# Side-chain changes in a nanobody against a SET domain protein

The target was a SET domain-containing protein from Planctomycetia.

Target sequence: MWGFFVSEPGRGRLEPGGSNRMGTNQPDLIVRKVRGMGRGVFAGRAFRKGEVIEVCPVVRIEPTPTGSLGSLDHYVFKWGTNGSLAVALGYGSLYNHSAVANARFSPRLAKDDIVFRASRDIAAGEQILIDYEWTEDDYAAFRSPAK

Starting nanobody, numbered sequentially along the chain: QVQLVESGGGLVQAGGSLRLSCAVSGRTFSINIAGWFRQAPGKEREFVAGIGWKSDKTYVADSAKGRFTISRDNAKNSVYLQMDSLKPEDTALYYCAAIIGKGGSFRTREGWYNYWGQGTQVTVSS

All structures were computed, and each effect came from comparing predicted interfaces rather than from measurement.

## CDR1 and the later part of CDR3

The first variant was S30N+R107V. In CDR1, S30 lay against the target's D73 and H74. In CDR3, R107 formed a salt bridge with target D138, hydrogen-bonded to the E133 backbone and touched W134 and F142. The pair was predicted to impair binding. The nanobody shifted, leaving N30 only grazing D73 and V107 against target T135 and D137. Losing the salt bridge may have mattered, but neither change was tested alone.

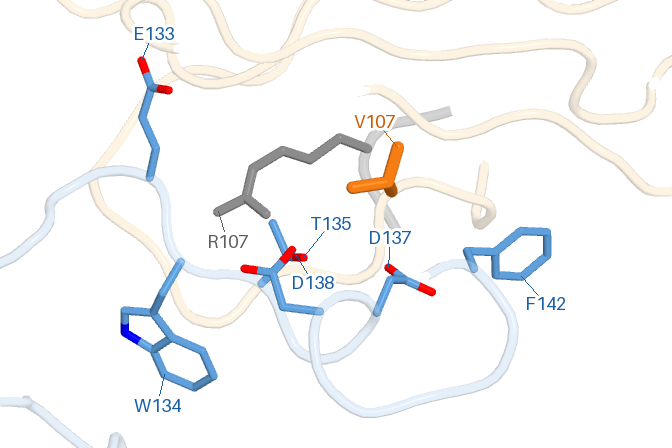
R107V near target E133, W134, T135, D137, D138 and F142, with the old side chain gray, the new one orange and target residues blue. Only one of the repeated predictions is pictured each time, with dashes for its possible hydrogen bonds; only those that persist from model to model count as bonds in the text.

W112Y altered a CDR3 residue that rested on the target's K78, G80 and T81, with a backbone hydrogen bond to K78. Predicted binding was essentially unchanged, and the starting design remained the current lead. Tyrosine lost only G80 from those contacts, suggesting that the larger ring was dispensable.

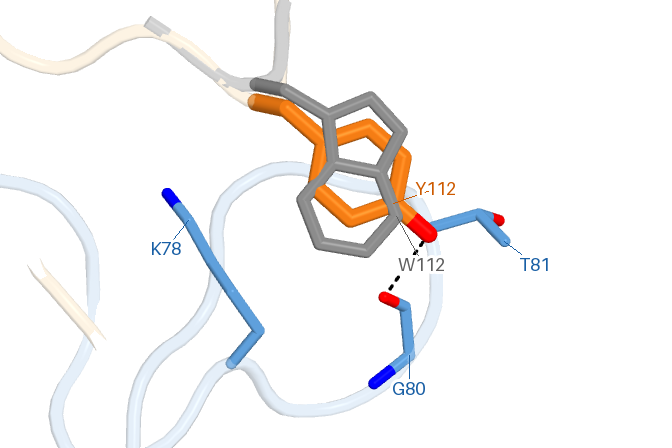
W112Y beside target K78, G80 and T81.

## Along the target's Y132 to Y139 stretch

In CDR2, K54R replaced a lysine that touched target H97 and E133 and bonded to E133 through its backbone. This change was predicted to improve binding, and the variant became the current lead. Arginine kept the backbone bond and the H97 contact while packing against Y132 instead of E133. Its flat guanidinium group may suit these aromatic neighbours better than lysine's amine.

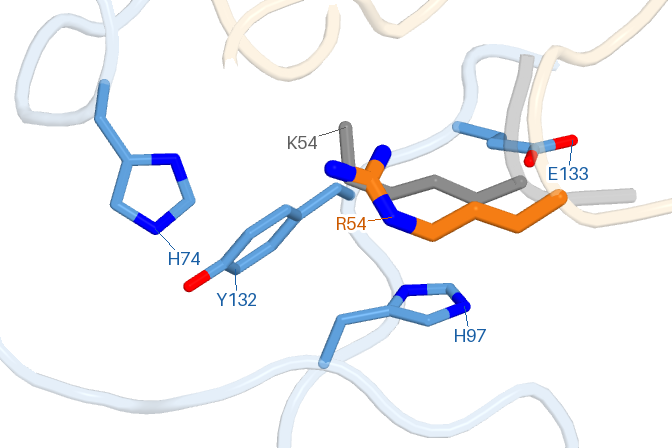
K54R among target H74, H97, Y132 and E133.

S105A removed the hydroxyl from a CDR3 serine that only brushed the target's Y139. It made little difference to predicted binding and was not kept. Alanine touched target D138, but either small residue appeared adequate here.

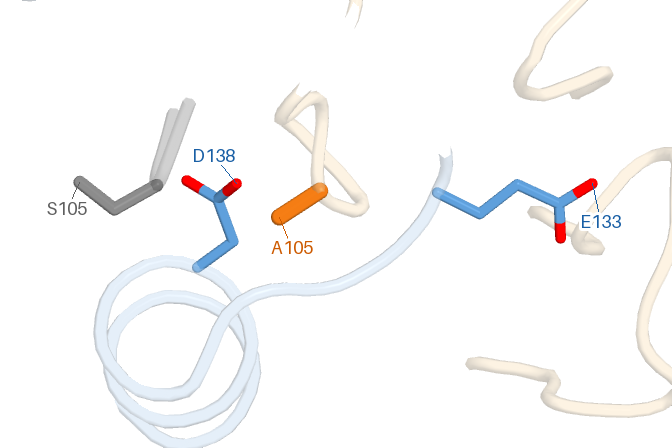
S105A near target E133 and D138, with the old binder overlaid on the new pose.

Next came N32L, at a CDR1 position in contact with target Y132. Leucine was predicted to impair binding. It reached both Y132 and E133, but the nanobody's R54 lost its backbone bond to E133, and its I100 left target V76. A hydrophobic group here may have disturbed the neighbouring loops.

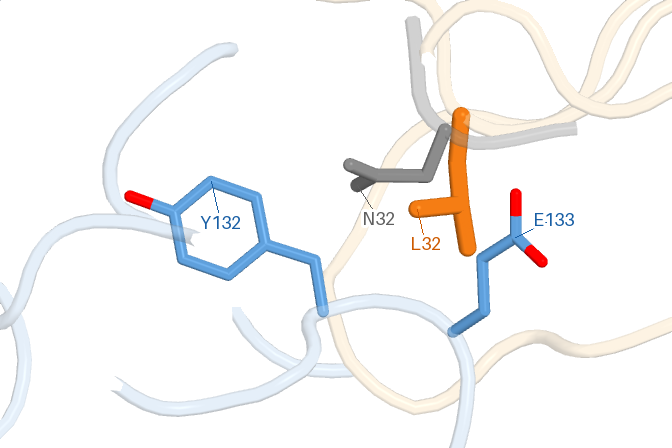
N32L next to target Y132 and E133.

## The middle of CDR3

G103L added a side chain where the nanobody's backbone hydrogen-bonded to that of target Y132. The model predicted severely impaired binding and gave no reliable placement for the nanobody. Glycine permits close approach and backbone angles that other residues resist, and leucine probably compromised one or both.

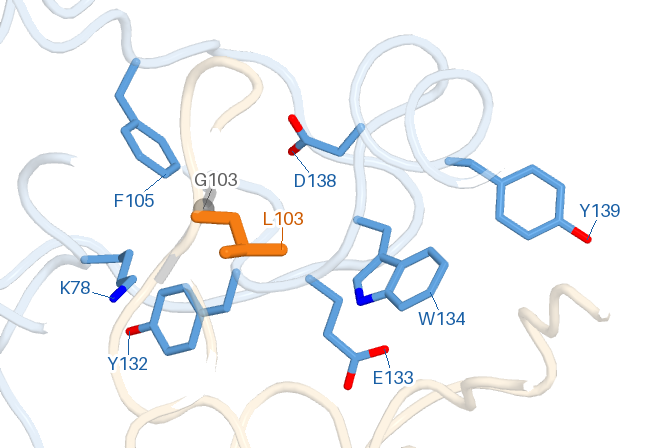
G103L amid target K78, F105, Y132, E133 and W134.

K102F+R107K changed two CDR3 residues. K102 hydrogen-bonded to the backbone of target H74 and V76, paired its own backbone with V76 and K78, and lay against F77 and Y132. R107, in the current lead, barely reached target E133 and T135. Together the changes were predicted to impair binding greatly, and the docking became uncertain. Phenylalanine cannot donate lysine's side-chain hydrogen bonds, which made K102F the likelier cause, though it was not isolated.

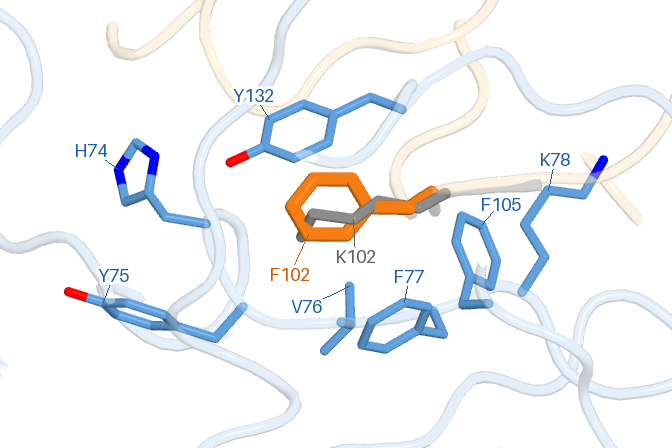
K102F near target H74, V76, F77, K78 and Y132.

## CDR1 beside the target's Y132 and D73

N32F put an aromatic ring in place of the asparagine touching target Y132. The change was predicted to impair binding sharply. Phenylalanine still met Y132, but the nanobody's I100 again lost target V76. With leucine unfavorable and phenylalanine more so, the site seemed to prefer a compact, polar residue.

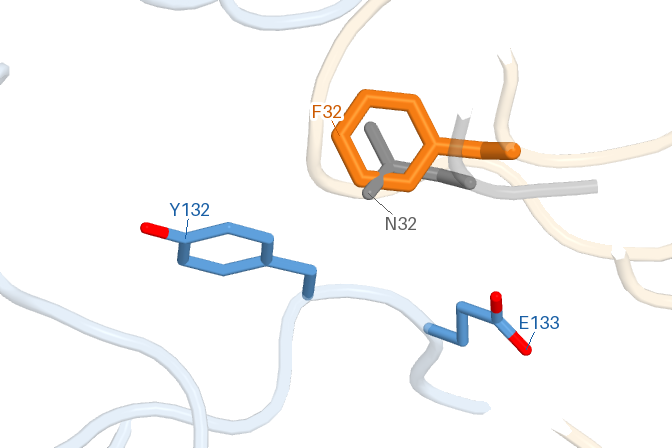
N32F beside target Y132 and E133.

S30K brought a positive charge to the serine's place against target D73 and H74. Binding was predicted to be strongly impaired. Lysine did form a salt bridge with D73 and a hydrogen bond to the target's G67 backbone. However, the nanobody's N32 lost target Y132, and its I100 lost D73 and V76. Accommodating the longer side chain apparently cost more than the new bonds supplied.

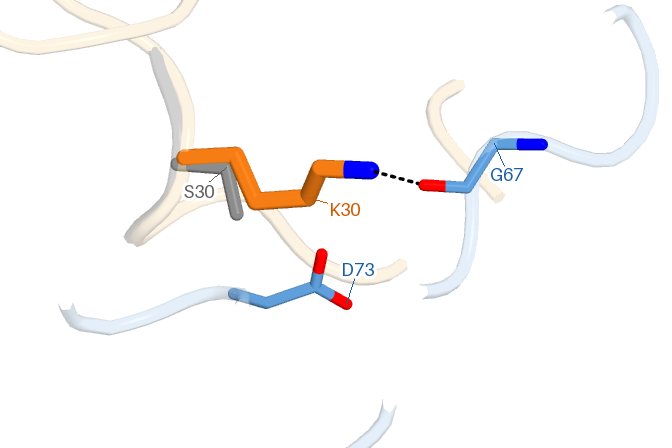
S30K with target G67 and D73, the old binder superimposed on the new pose.

## Around the target's H74 to K78 segment

In CDR3, I99E replaced a hydrophobic residue lying against target K78. The variant was predicted to improve binding and became the current lead, carrying K54R with it. Glutamate preserved the packing and added a salt bridge to K78, probably because it could meet both the lysine's hydrocarbon stem and its charged tip. The nanobody's W112 also gained target G83, while its R107 came close to the like-charged K78.

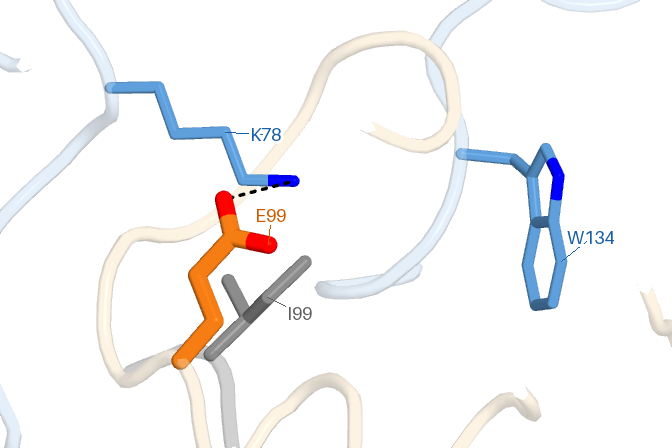
I99E near target K78 and W134.

S30H+K102Y introduced two rings. S30 had touched target D73 and H74, while K102 bonded to the backbone at H74, V76 and K78 and lay against F77 and Y132. This combination was predicted to impair binding heavily, with no trustworthy arrangement of the two proteins. Either change could have been responsible, since every other variant that enlarged S30 or replaced K102 had also fared poorly.

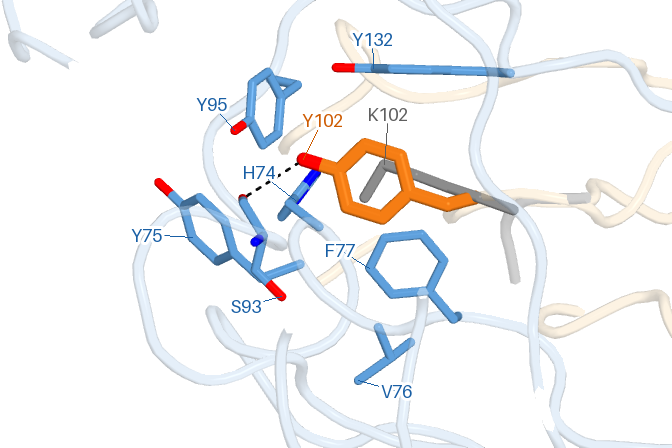
K102Y among target H74, Y75, V76, F77 and Y132.

## CDR2 against the target's E133

G52A added a methyl group to a residue just within reach of target E133 and W134. Predicted binding stayed about level, so the current lead was retained. Alanine only skimmed E133, and the nanobody's R107 stopped packing against target K78. There seemed to be room for the methyl but little for it to do.

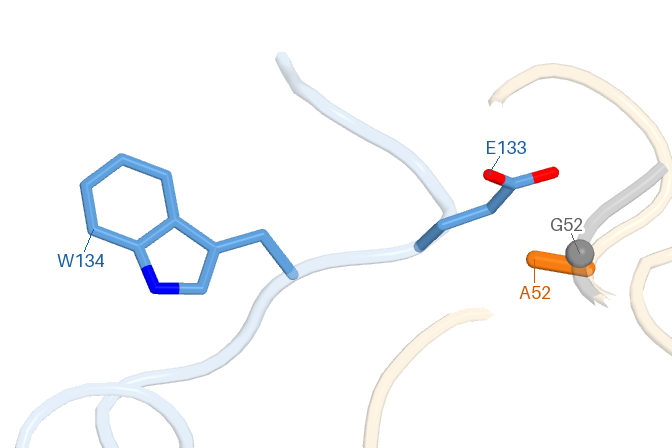
G52A close to target E133 and W134.

W53R changed the adjacent tryptophan, whose backbone hydrogen-bonded to target E133. Arginine was predicted to impair binding substantially. It kept that bond and touched target H97, Y132 and E133, but the nanobody moved. Its R54 lost H97, its S55 lost a hydrogen bond to E133, and its G103 lost one to target K78. The new arginine may have competed with R54 for the same surface, or tryptophan may have supported the loop's shape.

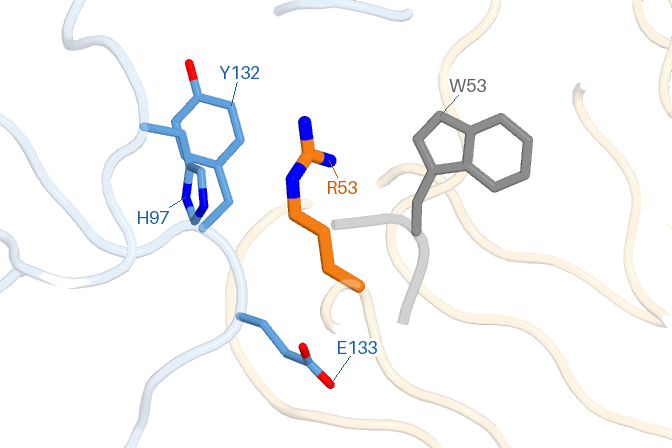
W53R facing target H97, Y132 and E133.

## The C-terminal side of CDR3

W112L shrank a side chain that now covered the target's K78 and the loop from G80 to G83. Binding was predicted to be much the same, and the change was not adopted. Leucine touched only target N82. As with tyrosine, the result suggested that tryptophan's broad contact contributed little.

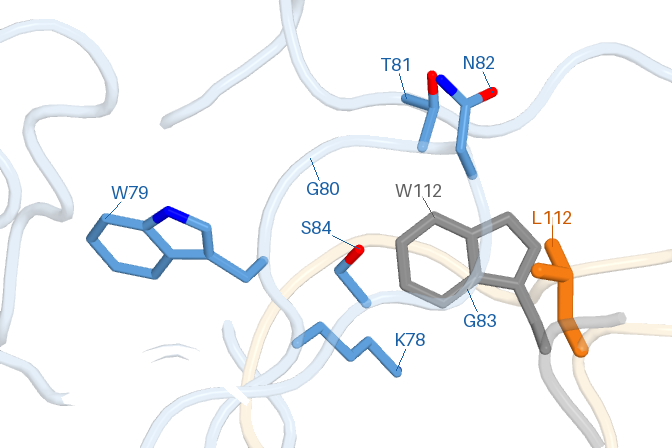
W112L along the target loop from K78 to S84.

G52A+N114R paired the CDR2 alanine with a CDR3 change. G52 had been at the fringe of target E133 and W134, and N114 had made only glancing contact with target P65, T66, G67 and L85. The variant was predicted to improve binding and became the current lead. A52 packed against E133, while R114 hydrogen-bonded to target T64 and the G67 backbone and lay against L69. The nanobody's R107 also bonded to the target's G80 backbone and no longer had a like-charge encounter with K78. Because G52A alone had been neutral, arginine's reach and hydrogen-bond donors probably drove the gain, although the two changes may have cooperated.

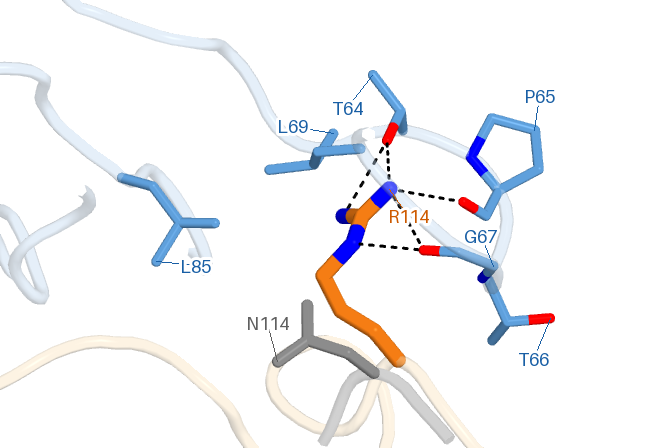
N114R beside target T64, P65, T66, G67, L69 and L85.

## The interface as a whole

The best design was G52A+K54R+I99E+N114R. Its modelled interface was confident, and it was predicted to bind far better than the starting nanobody.

Final sequence: QVQLVESGGGLVQAGGSLRLSCAVSGRTFSINIAGWFRQAPGKEREFVAGIAWRSDKTYVADSAKGRFTISRDNAKNSVYLQMDSLKPEDTALYYCAAEIGKGGSFRTREGWYRYWGQGTQVTVSS

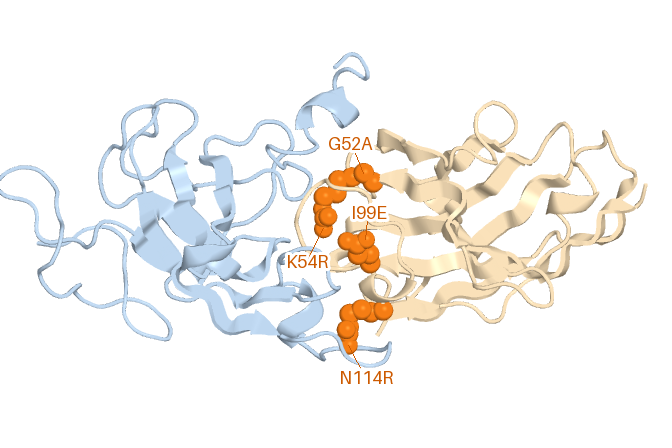
The final complex, with the target pale blue, the nanobody pale orange and side chains that differ from the start shown as orange spheres.

The predictions favored a CDR3 laid closely along the target's backbone at H74 to K78 and at Y132 and E133. That arrangement used the nanobody's K102 as a long hydrogen-bond donor, G103 as a residue with no side chain, and I100 as a hydrophobic contact with target L69, V76 and L85. Around this core, they favored an acidic residue at nanobody position 99 for target K78, arginine at 54 against target H97 and Y132, and probably arginine at 114 for the target's T64 to L69 loop. Nanobody positions 52, 105 and 112 tolerated the substitutions tried.

The predictions argued against bulk at nanobody positions 30 and 103, larger hydrophobic residues at 32, arginine in place of W53 and, less certainly, aromatic rings at 102. New contacts, even a salt bridge, were not favored when they came at the expense of the surrounding interface.